# Fitting a helical minibinder to a mixed aromatic and basic surface

The site posed a chemical problem: aromatic and other nonpolar side chains lay among lysines and arginines, so a binder had to cover greasy surface while accommodating the charges around it. The target was a transmembrane protein from Nitrosomonas, possibly just one domain of it, and the binder was a 92-residue minibinder.

Target sequence: MVFLYTKPNLQVIRRSCRKIWLLLKSKYAILDFKNKLLIYFKEKILFYLVLRALSSLLILSYSPLAYAEQPTEYRMKVAFLYNFAAYTKWPDRQGQDLNLCIYGEDPFGEHLQHLQQKKINGYEIIIQYTKNINDLSNCQMIFITRSVIGNLDDIITLSHEKPILTVADTPGAASQGIMLNMAVKEGKITFEANVITAKKSGLRLSSQLLRFASKVYQ

Starting binder: MDDELKEFFREATVAIASADDSEDREEIFEMVVEILKELLDENDDDDEKIEDILDFLDFLGNVASVFSGDSDNSKMRKAIARMKRKIRKYIQ

All structures and changes in binding described here were computed, not measured. Each trial was compared with the parent sequence, meaning the best design up to that point. Target residues are labelled as such, and all others belong to the binder.

## E7Q+L40M

With E7Q+L40M, the modelled interface deteriorated. E7, on helix 1, had formed a salt bridge with target K188, which neutral glutamine only grazed. Position 40 made no steady contact either way. The lost charge pair was the likelier cause, although neither edit was tested alone.

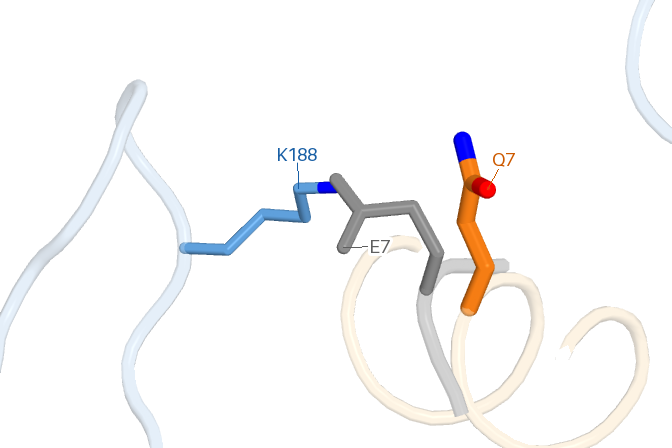
E7Q beside target K188, with the old side chain gray, the new one orange and target residues blue. Here and below, any dashes link polar atoms that lie close in one sampled model; only those that persist from model to model count as bonds in the text.

## E38Q

E38Q left the modelled interface essentially unchanged. The helix 2 glutamate had no steady partner, and glutamine's new contact with target K25 brought no evident benefit.

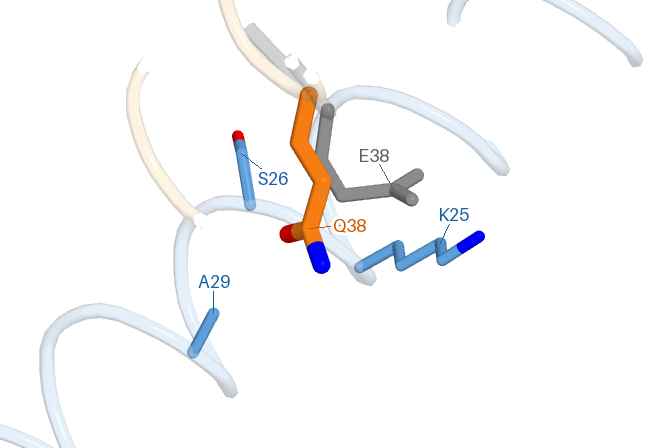
E38Q near target K25, S26 and A29.

## R10V+F59Q

R10V+F59Q was expected to hurt badly. F59, on helix 3, had packed against target F80, N83 and F212. Glutamine found hydrogen bonds but lost target F80, suggesting that polar contacts poorly replaced a ring there. V10 meanwhile traded target T190 for target K188 and I189, so the blame could not be separated.

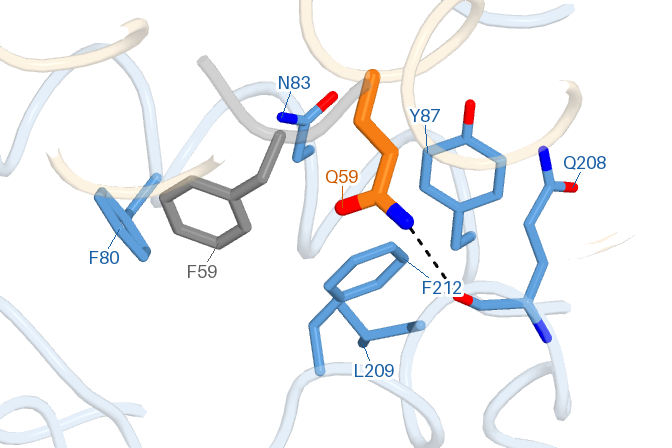
F59Q among target F80, N83, Y87 and F212.

## E38D

E38D made no appreciable difference to predicted binding. The pose shifted, but the shorter acid, like glutamate, had no steady target contact.

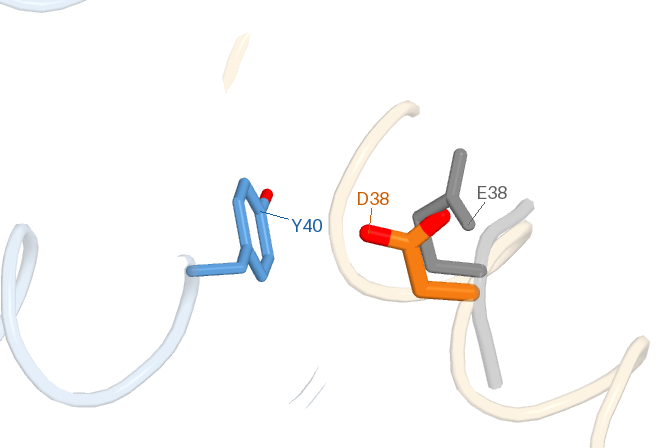
E38D near target Y40.

## F9W

F9W improved the modelled interface and was carried forward. On helix 1, phenylalanine had packed against target F212, while tryptophan also reached target F80 and F191. The larger ring plausibly covered this aromatic patch better. The pose shifted too, bringing D55 against target R211 and drawing F56 away from target F212.

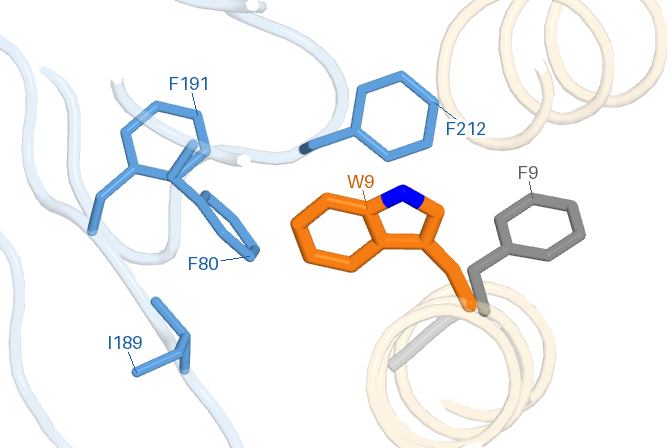
F9W with target F80, F191 and F212.

## W9R+R10H+V14A+A19V

The modelled interface held roughly level under W9R+R10H+V14A+A19V, and the parent sequence stayed. R9 kept only target F212, H10 hydrogen-bonded to the backbone of target I189, and A14 retained target M76. In a shifted pose, V19 met target F41 and E11 paired with target K34. These new contacts may have offset the loss of tryptophan.

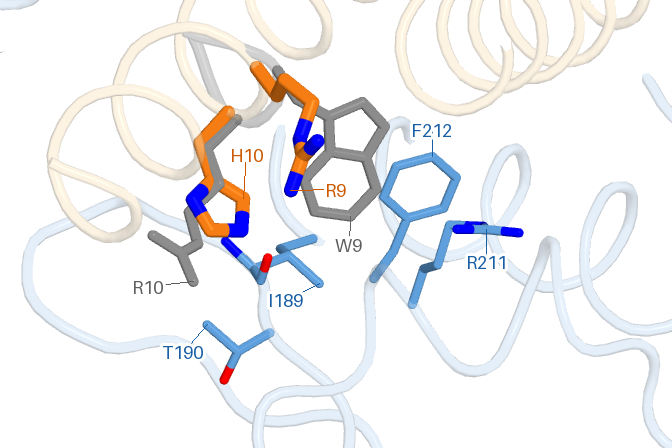
R10H and W9R near target I189, T190, R211 and F212.

## D52A+D55R

D52A+D55R made the modelled interface deteriorate sharply. Both helix 3 aspartates had formed salt bridges with target R211. Alanine hardly reached it, and R55 kept only target Q208. Removing both acids while adding a positive charge near an arginine was probably unfavorable.

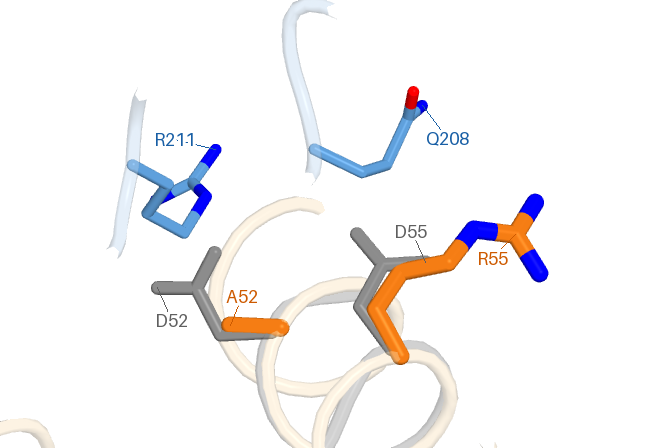
D55R and D52A beside target Q208 and R211.

## A17Y

A17Y alone was expected to hurt severely. A17, on helix 1, had rested on target M76 while its backbone hydrogen-bonded to target R75. Tyrosine added target T72 but lost that bond, and the shifted binder also lost the bond from S68 to target K118. The ring was apparently too bulky for this close approach.

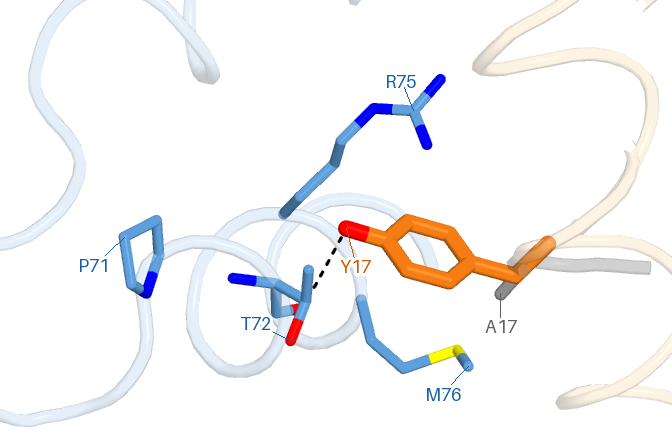
A17Y among target P71, T72, R75 and M76.

## E11T+N62F

After E11T+N62F, the modelled interface was far poorer, and no reliable binding arrangement emerged. E11 had paired with target K188, while N62 had packed on target Y82 and hydrogen-bonded to target N83. Neither replacement suited those polar roles, but their individual effects remained unknown.

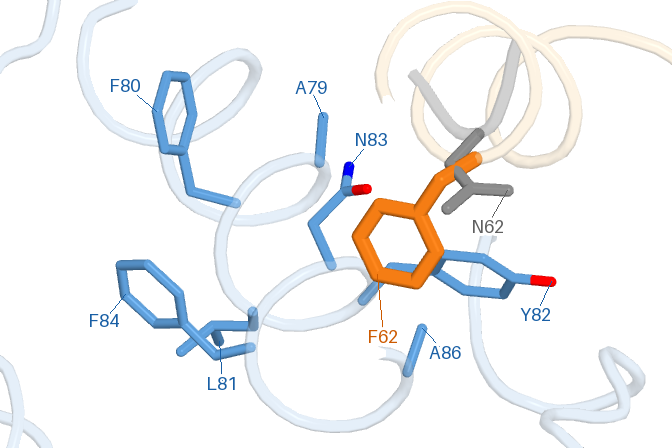
N62F overlaid on the earlier pose near target Y82, N83 and A86.

## S18A+A19V+F59Y+F67Y

S18A+A19V+F59Y+F67Y was expected to hurt. A18 still lacked a steady partner, while V19 and Y67 both gained hydrogen bonds to target R75. Y59, however, lost target F80 and Y87. Its hydroxyl may have fitted poorly in the aromatic patch, though the combined edits left that uncertain.

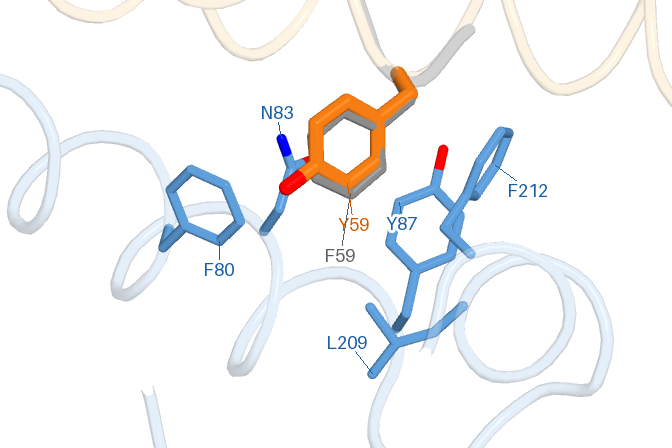
F59Y with target F80, N83, Y87 and F212.

## E7L+R10I+F59A+F67M

The modelled interface deteriorated greatly with E7L+R10I+F59A+F67M, and the binder could not be placed with confidence. The edits removed the acid facing target K188, the neighboring arginine, the ring on target F80 and the ring on target R75, A79 and H114. Any of these losses could have contributed.

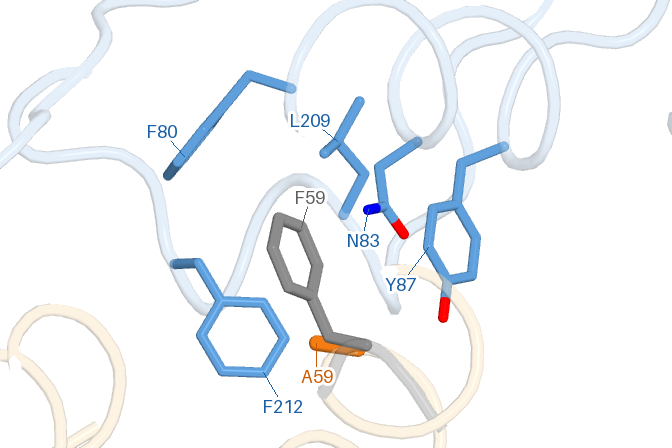
F59A overlaid on the earlier pose near target F80, N83 and F212.

## S18V+D52A

S18V+D52A was expected to help, and both edits entered the parent sequence. Serine had lacked a steady partner, whereas V18 packed on target T72, plausibly extending the nonpolar face of helix 1. A52 exchanged a salt bridge for packing against target R211, and E48 took up the charge pairing. D52 was therefore dispensable here, which pointed toward D55R as the likelier problem in the earlier pair.

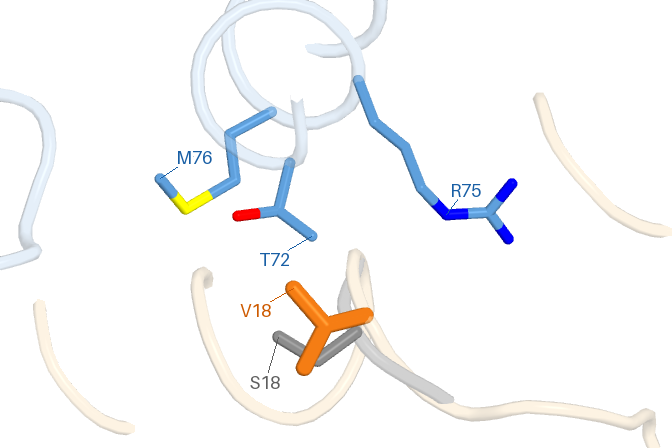
S18V beside target T72, R75 and M76.

## I28K+I35T+D55N+V66H

I28K+I35T+D55N+V66H was expected to hurt heavily, leaving no trustworthy model of the complex. D55N neutralized a partner of target R211, and V66H put a polar ring where valine had met target A79, Y82 and L115. Neither helix 2 isoleucine had steadily touched the target, but polar replacements might have disturbed the binder's fold.

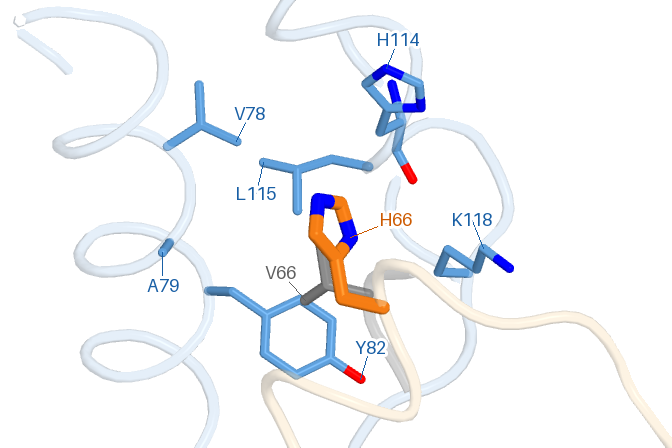
V66H near target A79, Y82, H114 and L115.

## F56V

The modelled interface improved with F56V, which was kept. Both side chains packed on target F212 from helix 3, but the pose shifted and E11 regained its salt bridge with target K188. The smaller residue may have eased crowding, though the contacts did not establish this.

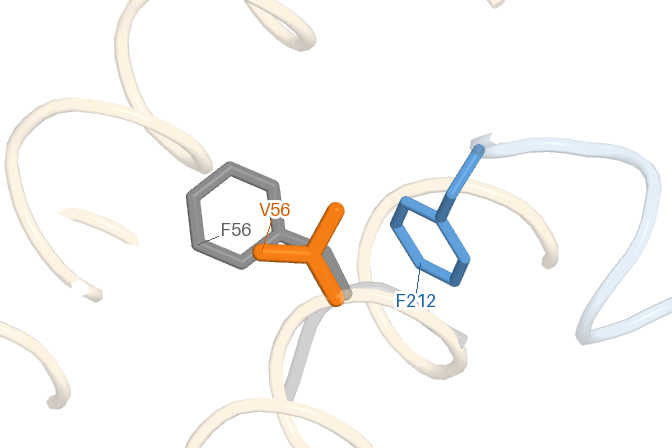
F56V against target F212.

## R77K

R77K was neutral for predicted binding and was not kept. The helix 4 arginine had only brushed target Y82, and lysine made no steady contact.

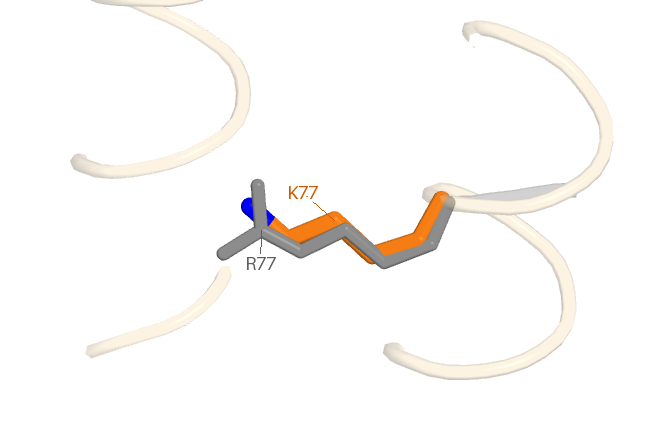
R77K, with no target residue close enough to be drawn.

## E48H+A52M+V66Y+F67V

Under E48H+A52M+V66Y+F67V, the modelled interface deteriorated markedly. H48 lost the salt bridge to target R211, which M52 scarcely reached, and V67 gave up all of phenylalanine's packing. Y66 spread onto target V78, A79 and H114 and hydrogen-bonded to the backbone of target H111, but these gains did not rescue the combination.

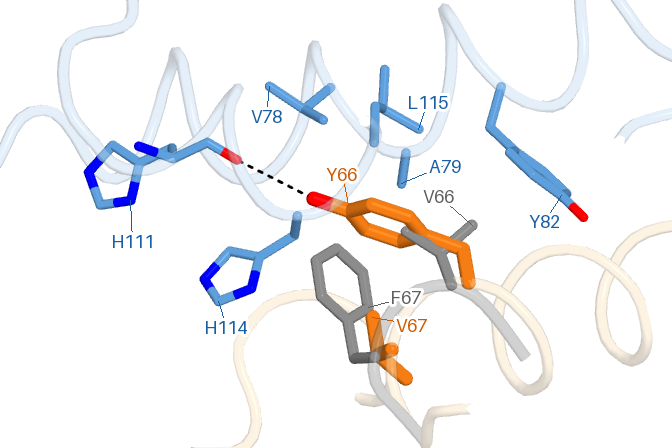
V66Y and F67V near target V78, Y82, H111 and H114.

## F59D+S65Q

F59D+S65Q was expected to hurt greatly, and the binder's placement became uncertain. Aspartate put a charge where the ring had met target F80 and F212, a probable burial cost. S65 had bonded to target K118 through its backbone, so glutamine's effect was harder to infer.

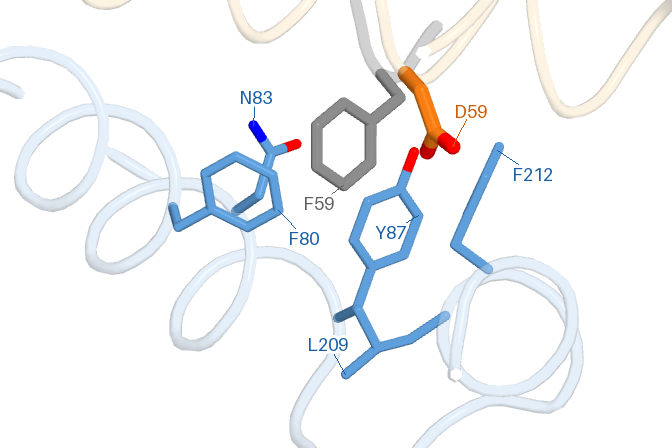
F59D overlaid on the earlier pose near target F80, Y87 and F212.

## K6R+R10H+V14R+L40A

K6R+R10H+V14R+L40A improved the modelled interface and was carried forward. R6 hydrogen-bonded to the backbone of target R211 and F212, replacing lysine's bond to target A213. R14 kept target M76 and added a bond to the backbone of target G187. H10 still packed on target K188, A40 made no steady contact, and E11 lost its salt bridge. Arginine's reach toward backbone carbonyls offered a plausible explanation, but no edit was isolated.

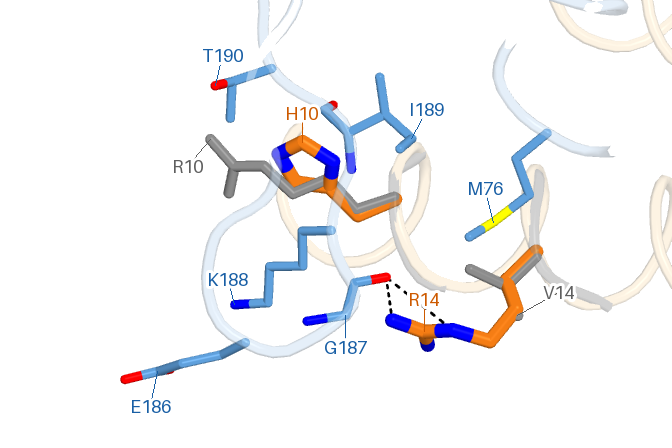
V14R and R10H near target M76, G187 and K188.

## The resulting design

The best design carried K6R+F9W+R10H+V14R+S18V+L40A+D52A+F56V. Its interface was confidently modelled, and its predicted binding was far better than at the start.

Final binder: MDDELREFWHEATRAIAVADDSEDREEIFEMVVEILKELADENDDDDEKIEAILDVLDFLGNVASVFSGDSDNSKMRKAIARMKRKIRKYIQ

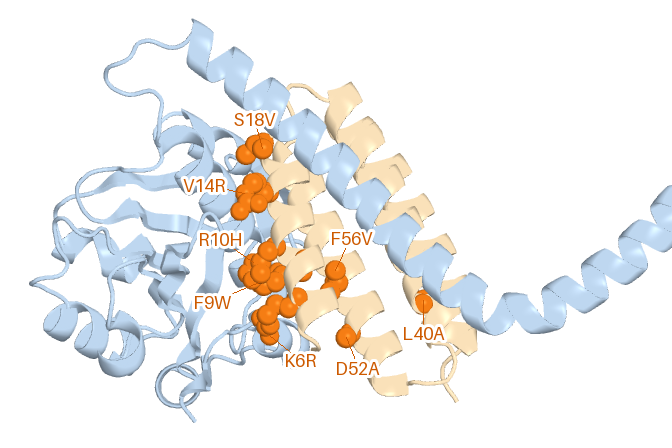
The whole final complex, with the target pale blue, the binder pale orange and side chains that differ from the start as orange spheres.

## What the predictions favored

The predictions favored aromatic cover for target F80 and F212, supplied by W9 and F59, with a smaller valine at 56. Every variant replacing F59 fared worse, though always alongside other edits. Farther along, the favored design kept N62 bonded to target N83, V66 on target Y82 and L115, and F67 on target R75, A79 and H114. Near target T72 and M76, it used small nonpolar side chains, A17 and V18.

Around that core, the models favored acids facing basic residues: E7 for target K188, and D55 and E48 for target R211. Arginines at 6 and 14 suited positions within reach of target backbone, while edits at 38 and 77 mattered little.

The clearest thing to avoid was bulk at 17. Combined edits also argued against polar or charged residues at 59, removing the acid at 55, and giving up the ring at 67.